Client: The target is a pyridoxamine 5'-phosphate oxidase-like domain-containing protein from Enterococcus: MNAENMFKEMMAQQQEIALATSVEGQPNVRIVNFLYDPERKVVYFSTFKGNEKVAELQKNPKVSFTTVIKGDESDHVRVLKGIAKPSEQSLQDLAEAWVAKMPFYAEIIESGAEQLQVYEIGFDQATVISGMTFRENVAV

The starting nanobody, numbered sequentially along its chain, is: EVQLVESGGGLVQAGESLRLSCAASGSTSPLNLIGWYRQPPGKQREGVAAIVQHLGILYAESVKGRFAISKANAKNTVYLQMNSLRPEDTAVYYCKVWALNREYWGQGTQVTVSS

Consultant: All structures and binding effects here are computed predictions, not laboratory measurements.

Client: What does the mutation W98Y do in the binder's CDR3?

Consultant: Predicted binding is about the same, so the starting design remains the reference. Trp98 lies against the target's Pro103 and Phe104, while the smaller tyrosine keeps only Phe104. The binder's His54 also loses touch with target Asn33. Neither lost contact seems essential.

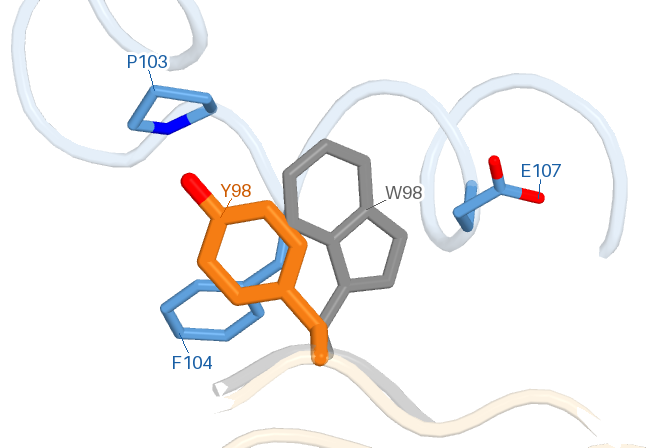
W98Y with target Pro103, Phe104 and Glu107; close-ups show the old side chain in gray, the new in orange and target residues in blue. Dashes in these pictures mark polar contacts in a single prediction; the text follows the consensus of the predictions, so the two can differ.

Client: And Y59H, in CDR2?

Consultant: It leaves predicted binding essentially unchanged and is not kept. Tyr59 makes a backbone hydrogen bond to target Gln115, which histidine only grazes, and binder His54 again loses target Asn33. That hydrogen bond appears dispensable.

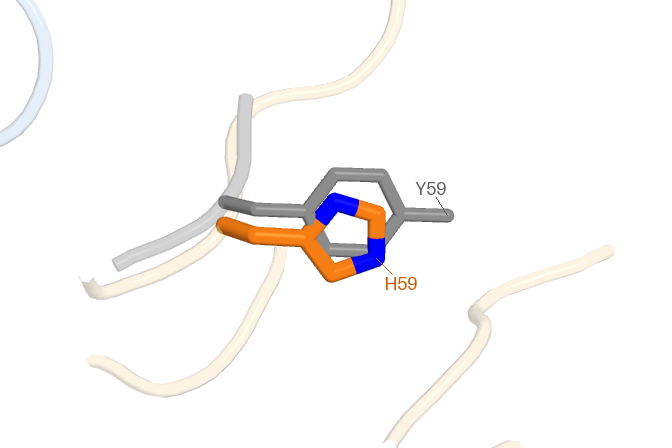
Y59H, with no target residue near enough to be drawn.

Client: How does N32Q fare in CDR1?

Consultant: This design is predicted to bind better and becomes the reference. Both asparagine and the longer glutamine rest against target Phe104, but the binder's neighboring Leu33 now meets that ring too. The benefit may come from covering this hydrophobic side chain more fully.

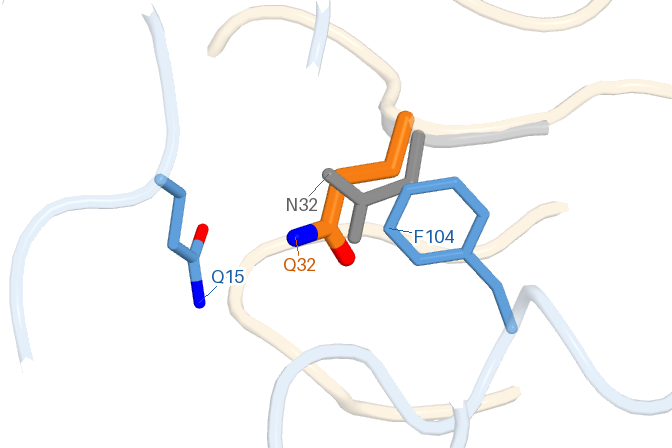
N32Q with target Gln15 and Phe104.

Client: What about I57L in CDR2?

Consultant: Predicted binding hardly moves, so Ile57 stays. It only brushes the target's Phe48 and Gln115, and leucine brushes just Phe48. With so little contact, the side chain's branching probably matters little.

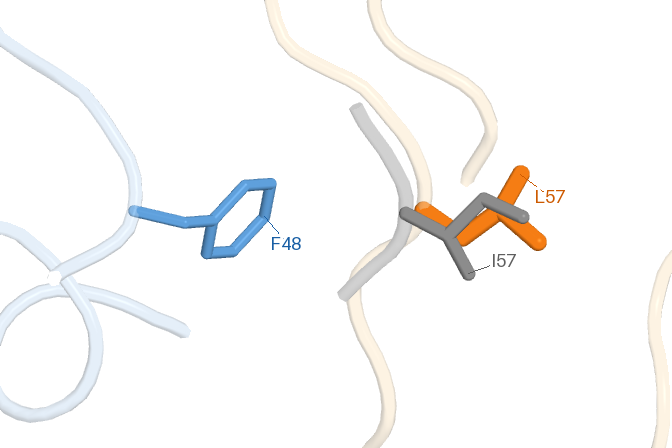
I57L with target Phe48.

Client: What happens with L55D in the same loop?

Consultant: The mutation is predicted to diminish binding and is dropped. Leu55 nestles against the target's Ile108 and Leu116. Aspartate instead contacts target Phe48 and hydrogen-bonds to Tyr105, while binder His54 loses target Asn33. The new bond probably cannot repay the lost hydrophobic packing and the cost of stripping water from a charged group.

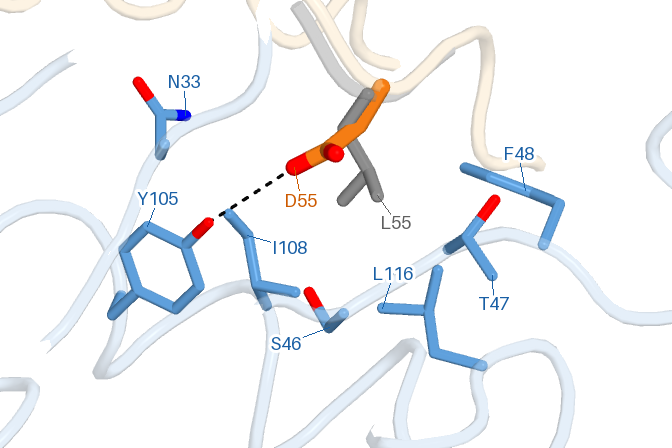
L55D with target residues including Phe48, Tyr105, Ile108 and Leu116.

Client: Does N101D in CDR3 change anything?

Consultant: The prediction is much the same, and the reference stands. Asparagine and aspartate have similar shapes, and both sit against target Pro103, so this spot seems to tolerate a negative charge.

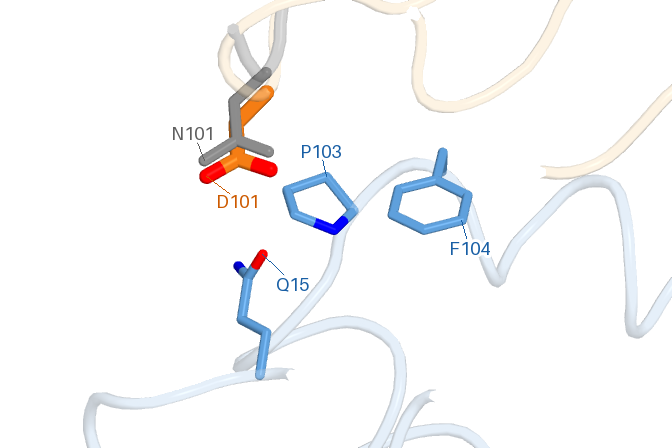
N101D with target Gln15, Pro103 and Phe104.

Client: How does the trial of G56T in CDR2 turn out?

Consultant: The variant is predicted to bind worse, so Gly56 stays. Glycine scarcely reaches target Phe48, whereas threonine presses against it, and the binder's Gln32 and Asn101 gain hydrogen bonds to target Gln15. However, binder Gln53 loses its backbone hydrogen bond to target Asn33, and binder His54 loses contact with that residue too. The loop may need glycine's small size or flexibility to sit properly.

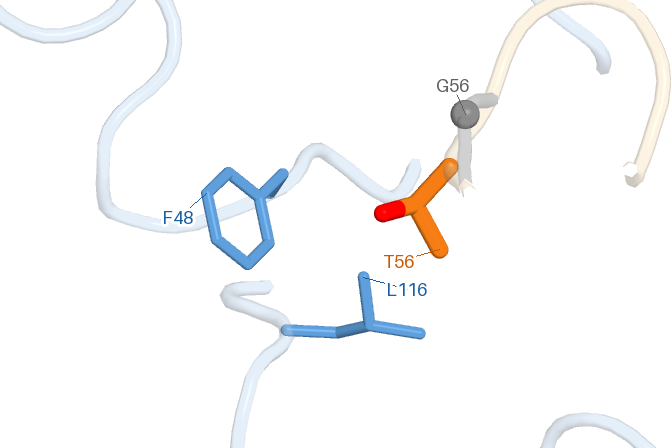
G56T with target Phe48 and Leu116.

Client: What is the effect of H54E, also in CDR2?

Consultant: Worse binding is predicted, and it is set aside. His54 hydrogen-bonds to target Glu16 and lies against it and the strand residues Ile31, Val32 and Asn33. Glutamate keeps Ile31 and Val32, but replaces the hydrogen bond with a negative charge near Glu16, which likely repels it.

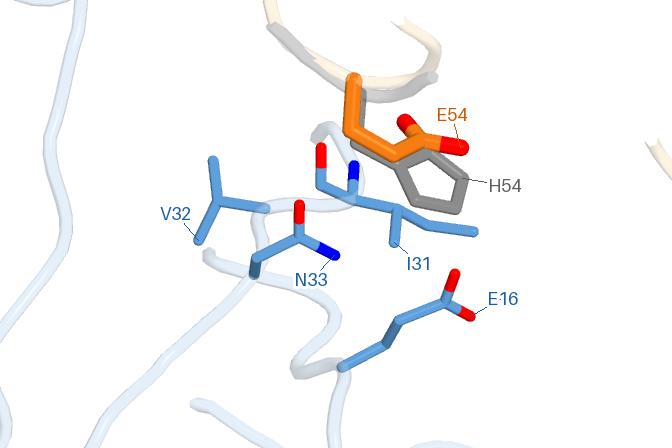
H54E with target Glu16, Ile31, Val32 and Asn33.

Client: And H54S at that position?

Consultant: Predicted binding is on a par with the reference, which keeps His54. Serine, like glutamate, retains target Ile31 and Val32 and gives up Asn33, but it preserves the hydrogen bond to Glu16. This suggests that a compatible partner for Glu16 matters more than the histidine ring.

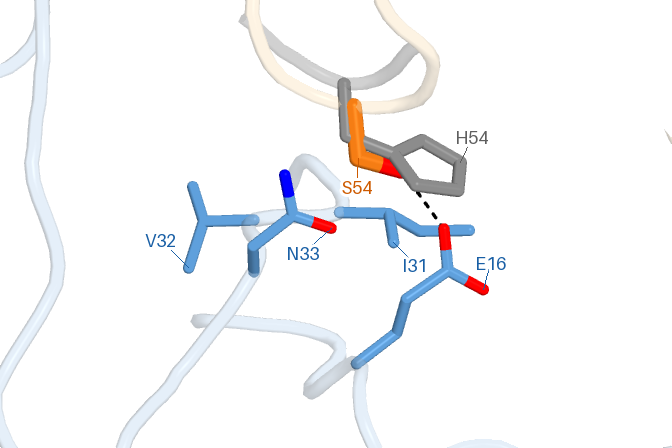
H54S with target Glu16, Ile31, Val32 and Asn33.

Client: What comes of I57V?

Consultant: It makes no appreciable difference to predicted binding and is not carried forward. The shorter valine skims target Phe48 and loses isoleucine's faint contact with Gln115. As with leucine, the result fits a position at the margin of the interface.

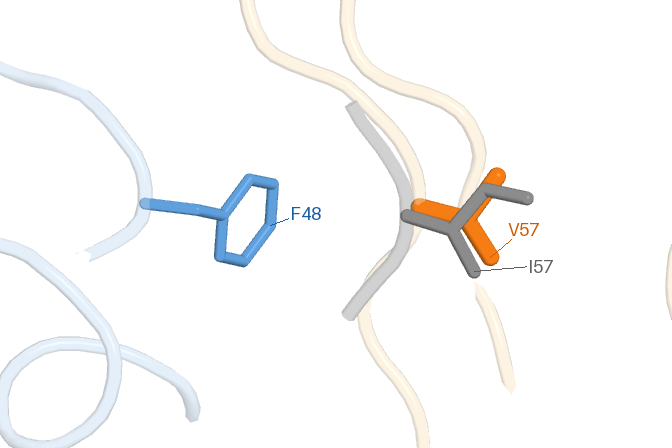
I57V with target Phe48.

Client: How about L33N in CDR1?

Consultant: This design is predicted to bind far worse and is discarded. Leu33 fits against Phe104 and Glu107 on a target helix. With asparagine, no reliable binding arrangement emerges, so there are no new contacts to compare. Plausibly, a polar amide is a poor substitute for leucine beside the aromatic ring.

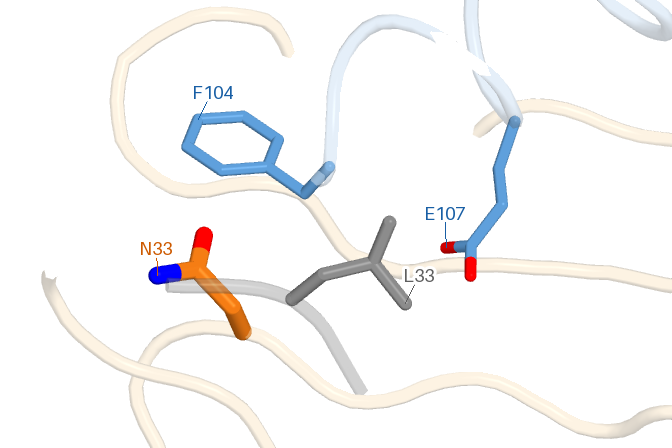
L33N with target Phe104 and Glu107.

Client: And L33E?

Consultant: It is predicted to diminish binding, so Leu33 stays. In place of leucine's packing, glutamate makes only glancing contact with target Phe104 and Ile108, and binder Leu58 loses target Gly112. Both replacements point to a need for a hydrophobic side chain, though the contacts do not explain why asparagine fares worse.

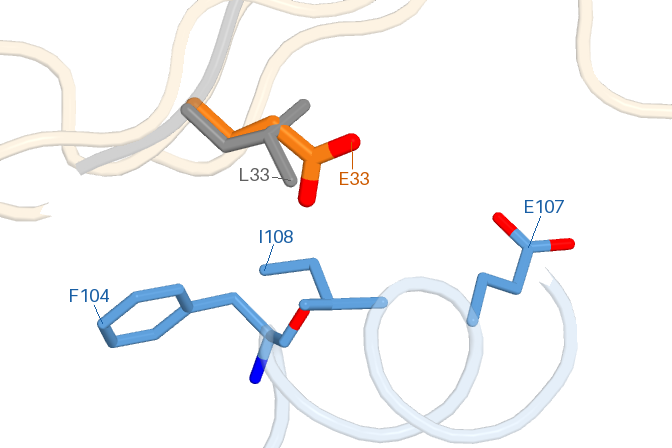
L33E with target Phe104, Glu107 and Ile108.

Client: What does K96M do in CDR3?

Consultant: Predicted binding holds roughly level, and Lys96 is retained. Its salt bridge to target Glu107 gives way to simple packing by methionine. The binder's framework Tyr37 also stops packing against Glu107, and binder Trp98 loses a hydrogen bond to it. Competition from water may limit what these polar interactions are worth.

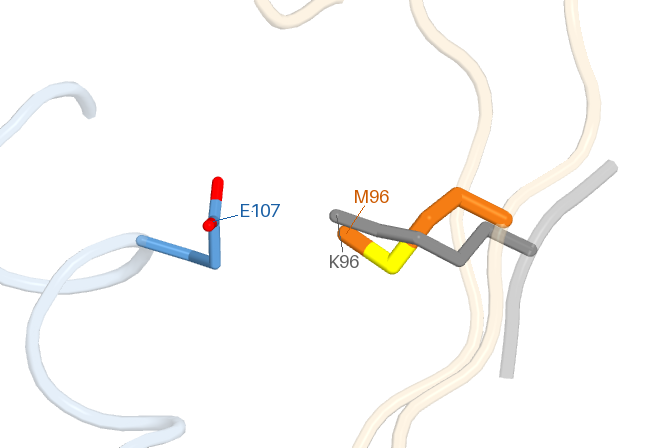
K96M with target Glu107.

Client: And E103Q, in that same loop?

Consultant: No real change in binding is predicted, so the reference stands. Binder Glu103 puts a negative charge near target Glu107, while neutral glutamine hardly touches it. Any repulsion here seems mild, perhaps because binder Lys96 offsets it.

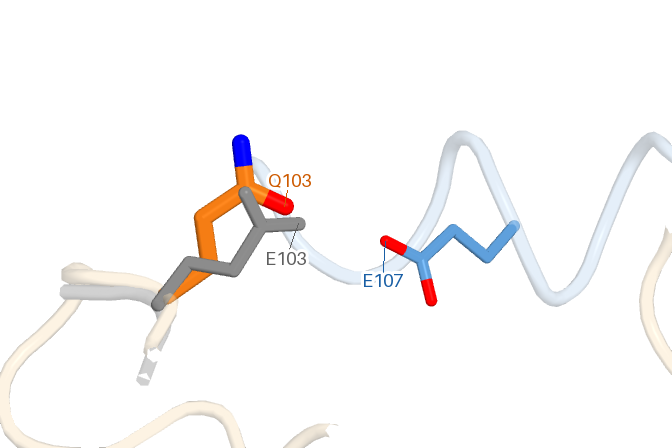
E103Q with target Glu107.

Client: How does L58F in CDR2 fare?

Consultant: It is predicted to boost binding, and this design becomes the reference. Leu58 contacts the target's Phe48, Ile108 and Gly112. Phenylalanine keeps those and also reaches target Leu116, so its larger ring probably fills this hydrophobic patch more completely.

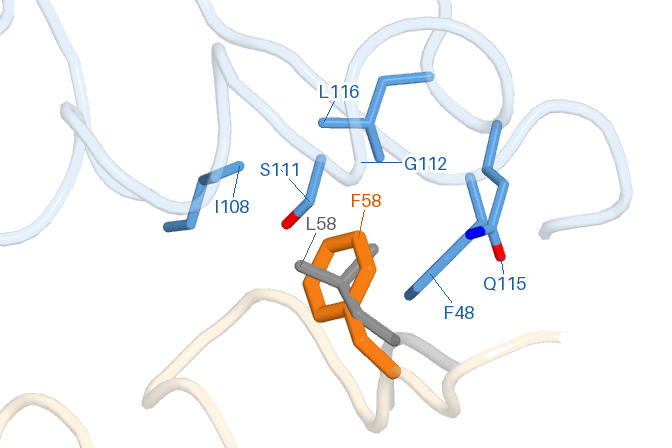
L58F with target residues including Phe48, Ile108, Gly112 and Leu116.

Client: Which design is best overall?

Consultant: The one carrying N32Q/L58F, which is predicted to bind better than the start and has a confidently modelled interface. Its sequence is: EVQLVESGGGLVQAGESLRLSCAASGSTSPLQLIGWYRQPPGKQREGVAAIVQHLGIFYAESVKGRFAISKANAKNTVYLQMNSLRPEDTAVYYCKVWALNREYWGQGTQVTVSS

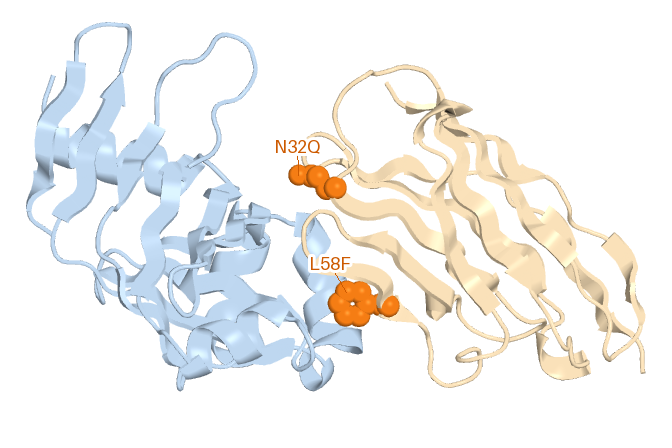
The final complex, with the target in pale blue, the binder in pale orange and the side chains changed from the start as orange spheres.

Client: So what does this target want from a binder?

Consultant: The predictions favor close packing on its hydrophobic surfaces. Around target Phe104, that means hydrophobic leucine at binder position 33 and glutamine rather than asparagine at 32, supported by Val52 and an aromatic residue at 98. For the target patch formed by Phe48, Ile108 and Leu116, they favor leucine at binder position 55 and the larger phenylalanine at 58.

Binder position 54 appears to need a hydrogen-bond partner for target Glu16, either histidine or serine, while 56 does better with glycine than threonine. Positions 57, 59, 96, 101 and 103 tolerate the substitutions tried, with no predicted gain. The changes to avoid, by these predictions, are polar or charged replacements for Leu33, aspartate at 55 and a negative charge facing target Glu16.